# Minibinder variants against a Streptomyces atratus tetratricopeptide repeat protein

The starting design was a 67-residue helical minibinder that rested its second and third helices, and the loop joining them, against a tetratricopeptide repeat-containing protein from Streptomyces atratus. None of these binders was made or assayed, so all structures and effects on binding are predictions.

Target sequence: MLYRAGASLLNAHPHSASSTYWEHMVADCERLLGSEHPHTLTARASLAAFYRQAGRTNEAIEIEEPVLTEYERLLGNEHPDTHSARDVLSRWRSAGDGLGESPL

Starting design: MTLLEEIDRAIERVKRRPSPRNAALLRRLELAKAGYREILAGPEEYSDDVKFHVPKAARQIIEEALR

In silico complex, binder last:
Amino acid sequence: MLYRAGASLLNAHPHSASSTYWEHMVADCERLLGSEHPHTLTARASLAAFYRQAGRTNEAIEIEEPVLTEYERLLGNEHPDTHSARDVLSRWRSAGDGLGESPL
Amino acid sequence: MTLLEEIDRAIERVKRRPSPRNAALLRRLELAKAGYREILAGPEEYSDDVKFHVPKAARQIIEEALR
Repeated sequence: MLYRAGASLLNAHPHSASSTYWEHMVADCERLLGSEHPHTLTARASLAAFYRQAGRTNEAIEIEEPVLTEYERLLGNEHPDTHSARDVLSRWRSAGDGLGESPL
Repeated sequence: MTLLEEIDRAIERVKRRPSPRNAALLRRLELAKAGYREILAGPEEYSDDVKFHVPKAARQIIEEALR
């Protein structure tokens, strides 16, 4: 079994190769552009979506909450990116509770 | 032009003009390319959230590289 870079043995779990590339992308954006930069926020949103799809919903929410906060500050409540982040968080929080609708 | 073709053009552009900025952009473009190829070729269906956010992030890098 191969360990992915940066994972500990206790937390090793197969993830998509794309999420690994996006972990590196986020790290580069944070280092080069800062945590509040719009491109850093977009990279974080991408990574959170991979974590959610992998069943790592709590980690996805932890990543997306600061993204929403920064979109609200930088873009305002009516910006499409702010609406998207808010909707994403609402859906992920509800799915963790097992709300009873079939996905389409 | 496909997103992969756009990424490849941006990669070619930054390779032709070496600089610390373009070296950093090249690394980000290569990560985006590898990540997007996985979405297109992967054996599993990726969520609508992934399909929305990844191309958006990649195009931001492309725009910066072509500027």

The binder's second helix lay along the target's stretch from Ala17 to Asp28, and its loop reached the target's Phe50 and Gln53. The third helix crossed a largely nonpolar patch formed by the target's Trp22, Ala45, Ala49 and Phe50. Salt bridges flanked this patch, joining the binder's Arg27, Asp49 and Lys56 to the target's Asp28, Arg91 and Asp81, respectively. Each variant was built on and compared with the current lead, the best design up to that point.

Variant 1. E45Y put an aromatic ring in the binder's loop, where Glu45 had made a backbone hydrogen bond to the target's Gln53. The substitution was computed to be about neutral and was not kept. Tyr45 made the same bond, which probably depended little on the side chain. Elsewhere, the binder's Ile39 left the target's Phe50, and its Ser47 lost a hydrogen bond to Gln53.

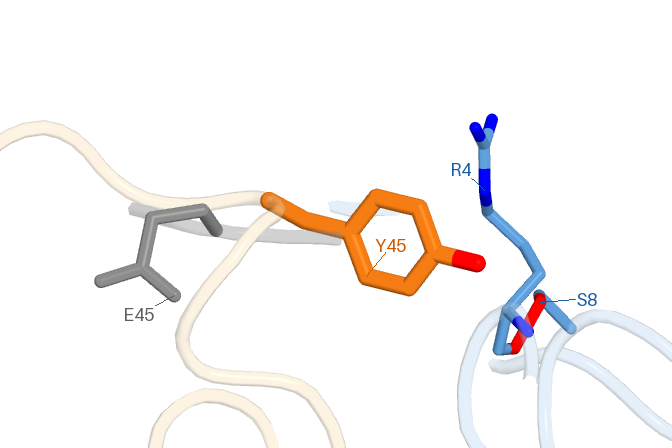
E45Y near target Arg4 and Ser8, with the old binder laid onto the new pose; in close-ups the old side chain is gray, the new one orange and the target's residues blue. Only one of the repeated predictions is pictured each time, with dashes for its possible hydrogen bonds; the discussion ignores those that don't recur across predictions.

Variant 2. V54L and A57G changed neighboring turns of the third helix, where Val54 had packed against the target's Trp22 and Phe50, and Ala57 against its Trp22 and Thr42. The pair was expected to hurt binding badly and was dropped. No reliable bound structure emerged. Leucine may have crowded the interface, or glycine may have loosened the helix, but their effects could not be separated.

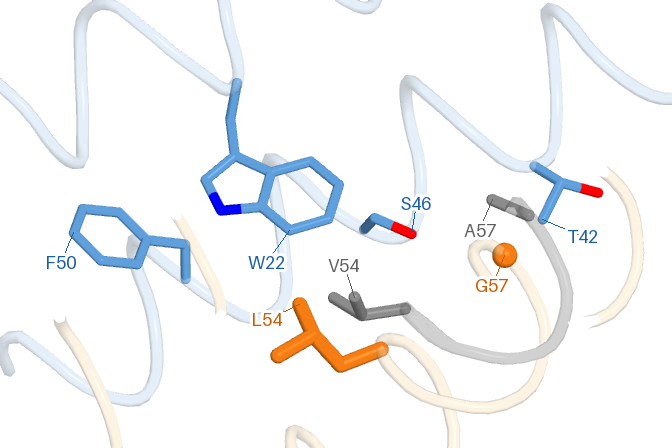
V54L and A57G with target Trp22, Thr42, Ser46 and Phe50.

Variant 3. R28W and H53V were introduced together. Arg28 of the second helix had rested on the target's Met25, while His53 of the third had covered its Ala45 and Ser46, with a backbone hydrogen bond to the latter. This combination was computed to be strongly unfavorable. The model could not place the binder with confidence, leaving it unclear whether the bulky tryptophan, the branched valine or both were responsible.

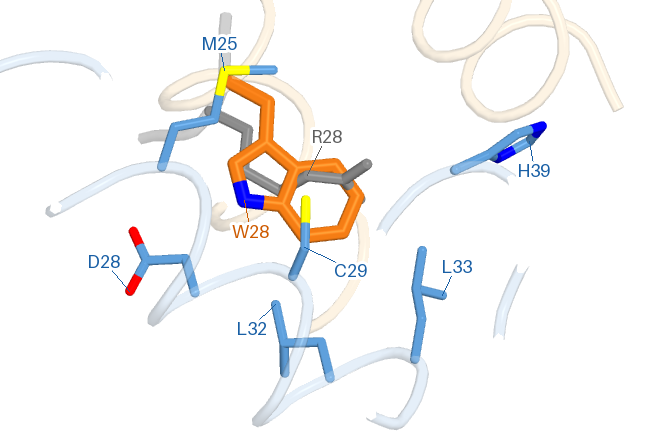
R28W with target Met25, Asp28, Cys29, Leu32, Leu33 and His39.

Variant 4. I39K placed a charge in the second helix, where Ile39 had leaned on the target's Phe50. It was expected to hurt, and isoleucine stayed. Lys39 only grazed the target's Ser18, and the binder's Glu38 stopped packing against that serine. A charged side chain was probably a poor substitute for a nonpolar one beside the target's aromatic ring.

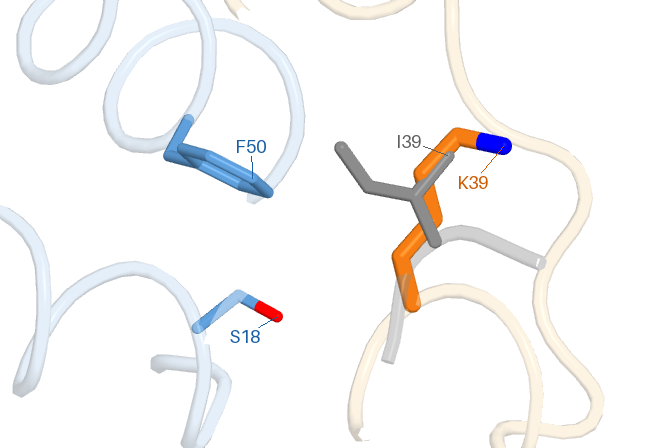
I39K with target Ser18 and Phe50.

Variant 5. Y46F and H53F installed phenylalanine in the loop and the third helix. Tyr46 had packed against the target's Phe50 and Gln53, and His53 against its Ala45 and Ser46. Together they were computed to be favorable, and this variant became the current lead. Phe46 and Phe53 preserved the old contacts, and Phe53 also reached the target's Val88. Less polar rings may have suited these surfaces, although neither substitution could be credited alone.

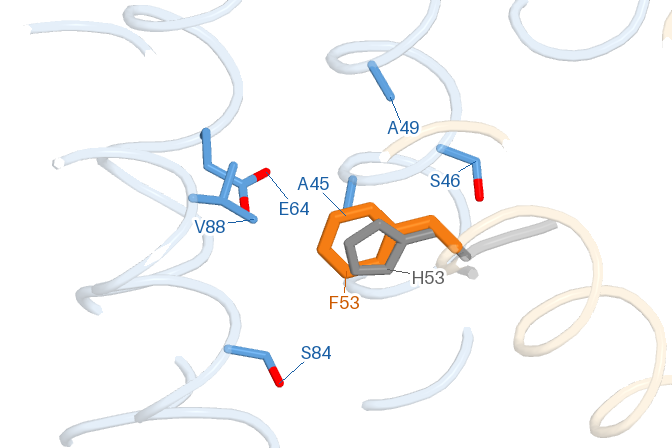
H53F with target Ala45, Ser46, Ala49, Glu64, Ser84 and Val88.

Variant 6. F52L shrank a third-helix residue that had only brushed the target's Ser84. The change was computed to be unfavorable and was discarded. Leu52 made slight contact with the target's Ser84 and Val88, and the binder's Asp49 gained packing on Val88, but its Phe46 came away from the target's Phe50. The ring at position 52 may therefore have helped to hold other binder residues in place.

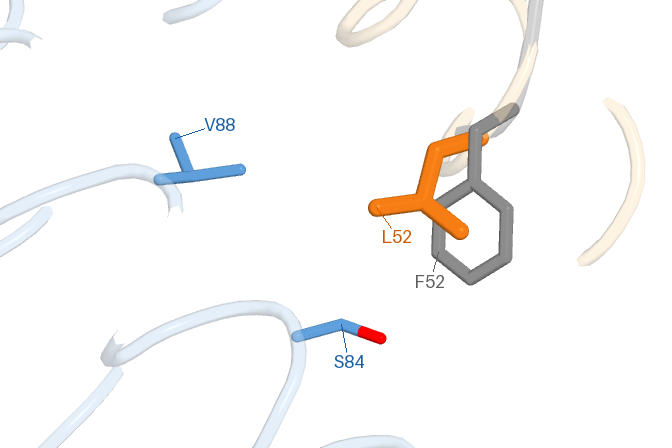
F52L with target Ser84 and Val88.

Variant 7. V54I added a methyl group to Val54, the third-helix residue seated against the target's Trp22 and Phe50. Even this modest enlargement was expected to hurt, so valine remained. Ile54 still touched Trp22 but exchanged Phe50 for the target's Ser46. The site seemed to fit valine closely, with little room for more.

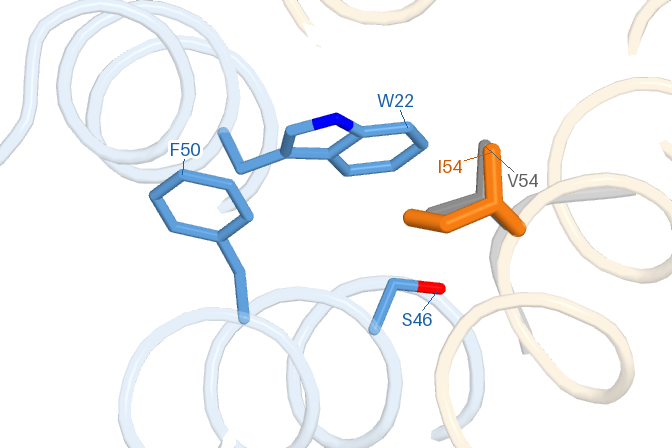
V54I with target Trp22, Ser46 and Phe50.

Variant 8. G42A altered a loop glycine that had no steady contact with the target. It was expected to help and was carried into the current lead. Ala42 made no steady contact either. However, the binder's Arg28 gained packing on the target's Asp28 and its Glu38 a hydrogen bond to the target's Ser18, while its Ile39 left the target's Phe50. The benefit was presumably indirect, perhaps from a less flexible loop.

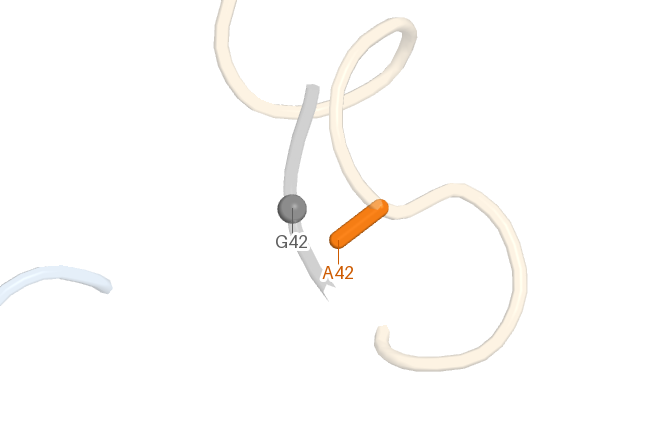
G42A, with the old binder laid onto the new pose and no target residue near enough to draw.

Variant 9. S47G removed the side chain of a loop serine that had packed against the target's Gln53 and bonded to it through the backbone. The computed effect was unfavorable, and serine was retained. Gly47 kept the bond but not the packing, and the binder's Arg28 lost its packing on the target's Asp28. Added flexibility at the entrance to the third helix may also have been costly.

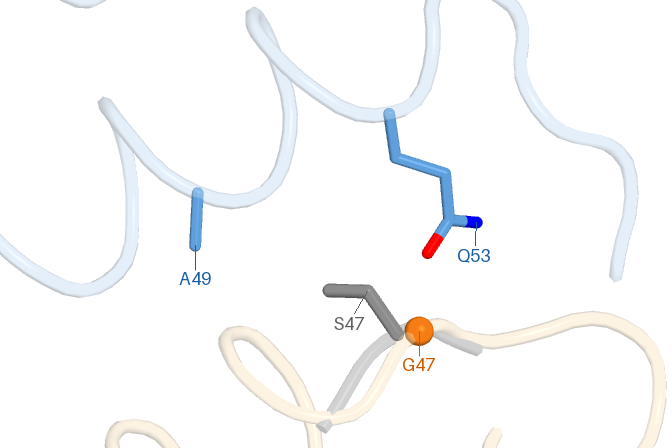
S47G with target Ala49 and Gln53.

Variant 10. V54P put proline in the third helix in place of the valine that met the target's Trp22 and Phe50. This was computed to be highly unfavorable. Like isoleucine, Pro54 contacted the target's Trp22 and Ser46 but missed Phe50, and the binder's Arg28 no longer packed on the target's Asp28. Proline cannot donate a backbone hydrogen bond, so strain in the helix probably compounded the poorer fit.

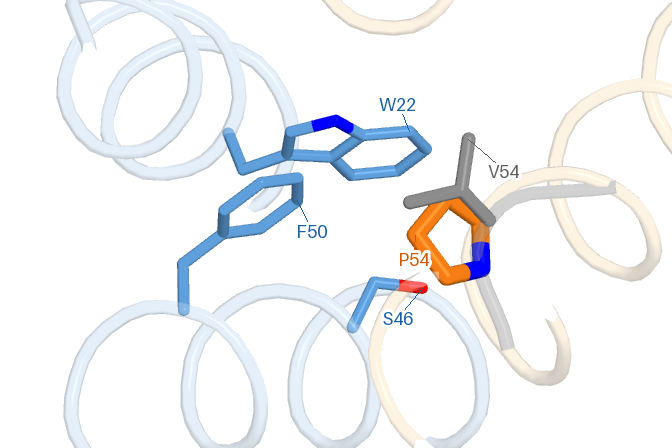
V54P with target Trp22, Ser46 and Phe50.

Variant 11. F52S replaced Phe52 of the third helix, which in the current lead rested on the target's Ser84, with a small polar residue. It was expected to hurt severely and was rejected. The variant had no dependable pose. So limited a contact hardly explained the loss, which suggested, as leucine had, that the ring supported the binder's own shape.

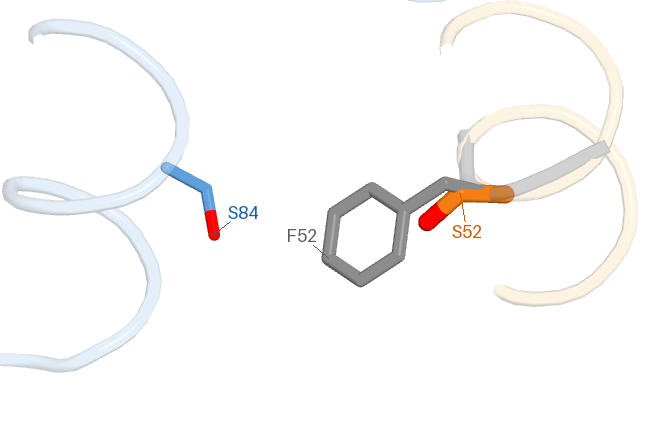
F52S beside target Ser84, with the variant laid onto the earlier design's pose.

Variant 12. G35S gave a side chain to Gly35 of the second helix, which in the current lead only skimmed the target's Tyr21. The substitution was computed to be favorable and was adopted. Ser35 packed against the target's Trp22 and hydrogen-bonded to it, although the binder's Ala57 lost contact with the target's Thr42. Serine probably filled a small gap while offering the tryptophan a polar partner.

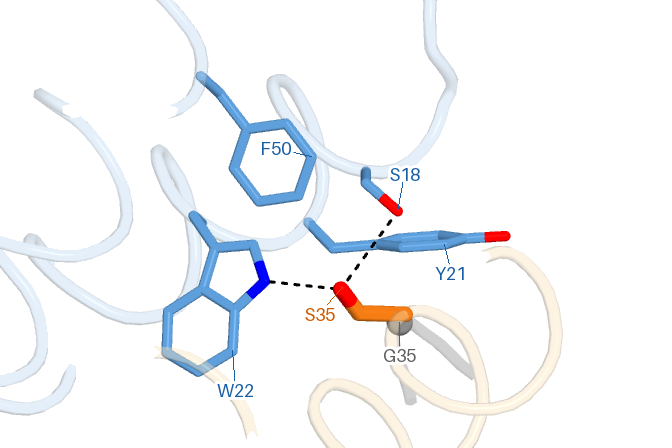
G35S with target Ser18, Tyr21, Trp22 and Phe50.

Variant 13. F53N exchanged a ring for a small amide in the third helix. Phe53 had covered the target's Ala45, Ser46 and Val88 and made a backbone hydrogen bond to Ser46. Little change in binding was predicted, and the current lead stood. Asn53 retained only the packing on Ala45 and Ser46. Reaching Val88 thus seemed dispensable, which cautioned against attributing the gain in variant 5 to that contact.

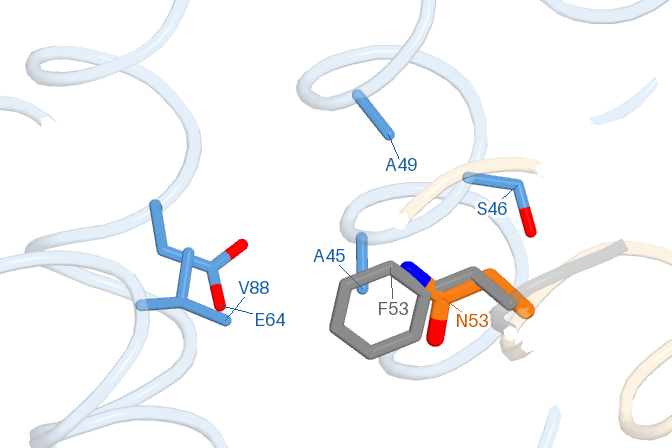
F53N with target Ala45, Ser46, Ala49, Glu64 and Val88.

Variant 14. V50T introduced a hydroxyl where Val50, early in the third helix, had packed against the target's Ala49 and Phe50. It was expected neither to help nor to hurt, and valine was kept. Thr50 touched the same residues, probably because threonine closely matches valine in size and branching.

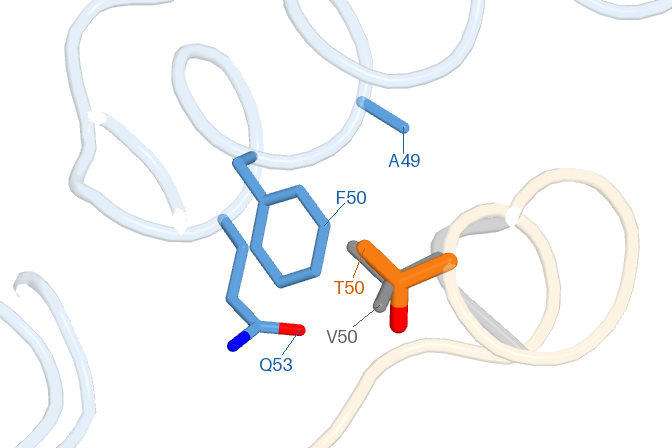
V50T with target Ala49, Phe50 and Gln53.

Variant 15. D49S and F53A shortened two third-helix side chains. Asp49 had formed a salt bridge with the target's Arg91 and had bonded to and packed against its Trp92, while Phe53 had covered its Ala45, Ser46 and Val88. The pair was computed to be very unfavorable. The binder took a different pose, with Ser49 hydrogen-bonded to the target's His39 and Ala53 packed against that histidine. Losing the charge pair and the ring together may have unmoored the helix, but neither loss was examined alone.

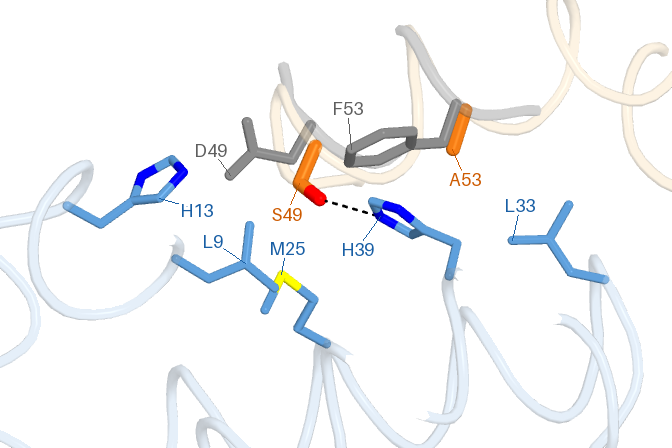
F53A and D49S with target Leu9, His13, Met25, Leu33 and His39, the old binder laid onto the new pose.

Variant 16. F53Y added a hydroxyl to the binder's ring lying over the target's Ala45, Ser46 and Val88. The computed effect was roughly neutral, so phenylalanine stayed. Tyr53 preserved the existing contacts and added a hydrogen bond to the target's Glu64. That bond may have done no more than repay the cost of taking polar groups out of water.

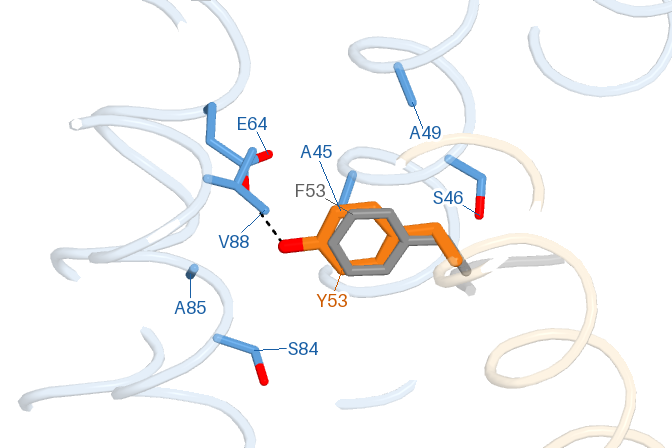
F53Y with target Ala45, Ser46, Ala49, Glu64, Ser84, Ala85 and Val88.

Variant 17. F53M put a flexible nonpolar chain in place of the same ring and its contacts with the target's Ala45, Ser46 and Val88. Predicted binding was about unchanged, and the substitution was not taken forward. Met53 packed on the target's Thr42, Ala45 and Ser46, without the backbone bond. Covering Ala45 and Ser46, as asparagine and tyrosine also did, appeared to be enough.

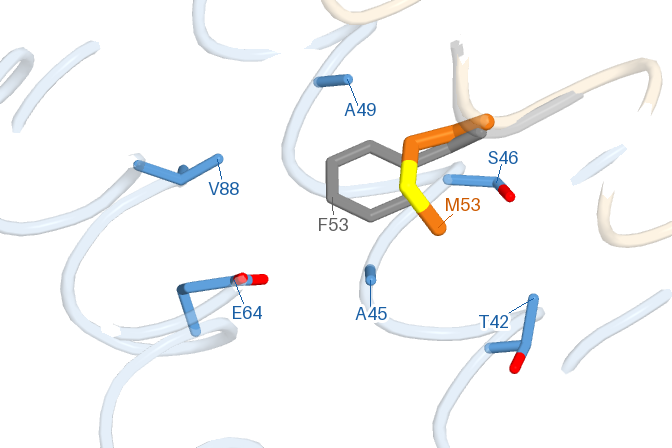
F53M with target Thr42, Ala45, Ser46, Ala49, Glu64 and Val88.

Variant 18. E64K reversed the charge of the binder's Glu64, late in the third helix, which had packed against and hydrogen-bonded to the target's His39. It was computed to make no appreciable difference, leaving the current lead in place. Lys64 kept the packing without the bond, suggesting that this peripheral bond contributed little.

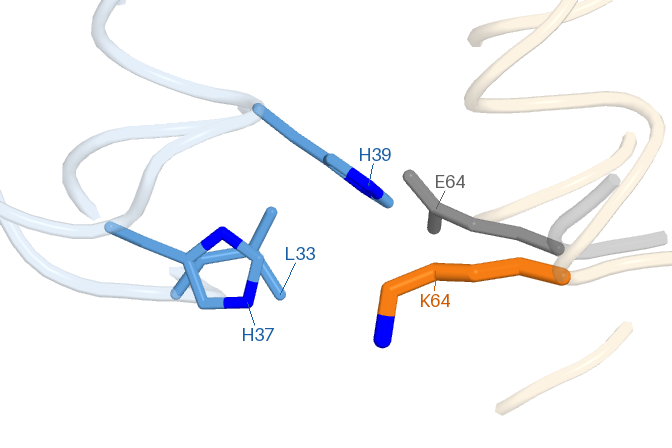
E64K with target Leu33, His37 and His39.

Variant 19. A57I enlarged Ala57, the third-helix residue resting on the target's Trp22. The substitution was expected to hurt greatly and was dropped. Ile57 touched the target's Trp22, Thr42 and Ala43, but the binder's Phe53 lost its backbone bond to the target's Ser46. Despite the wider contact, the branched side chain probably wedged the helix out of a close fit.

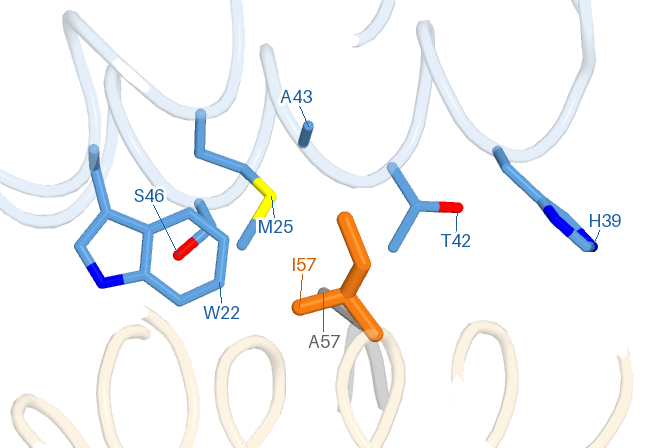
A57I with target Trp22, Met25, His39, Thr42, Ala43 and Ser46.

The best design overall was variant 12, carrying G35S, G42A, Y46F and H53F. It was computed to be far more favorable than the starting design, and its interface was predicted with confidence.

Final design: MTLLEEIDRAIERVKRRPSPRNAALLRRLELAKASYREILAAPEEFSDDVKFFVPKAARQIIEEALR

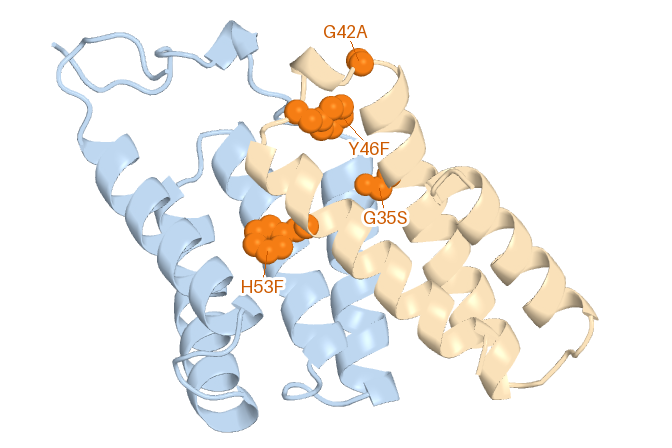
The whole final complex, with the target pale blue, the binder pale orange and side chains that differ from the start as orange spheres.

The predictions favored a close fit of small binder side chains around the target's Trp22 and Phe50: serine at position 35, valine at 54, alanine at 57, and valine or threonine at 50. They also favored alanine over glycine at loop position 42, serine at 47, and phenylalanine at 52 despite its limited reach to the target. Phenylalanines at 46 and 53 were expected to help as a pair, although position 53 accepted asparagine, tyrosine or methionine over the target's Ala45 and Ser46. Binder positions 45 and 64 each tolerated a very different side chain.

Around this core, the modelled interface relied on the binder's Leu31 and Ile61 against the target's Met25, its Glu38 and Gln60 bonding to the target's Ser18 and Thr42, and the salt bridges from its Arg27, Asp49 and Lys56, though none of these was varied alone. The predictions argued against extra bulk at 54 or 57, proline at 54, lysine at 39, glycine at 47, a smaller residue at 52, and trimming 49 and 53 together.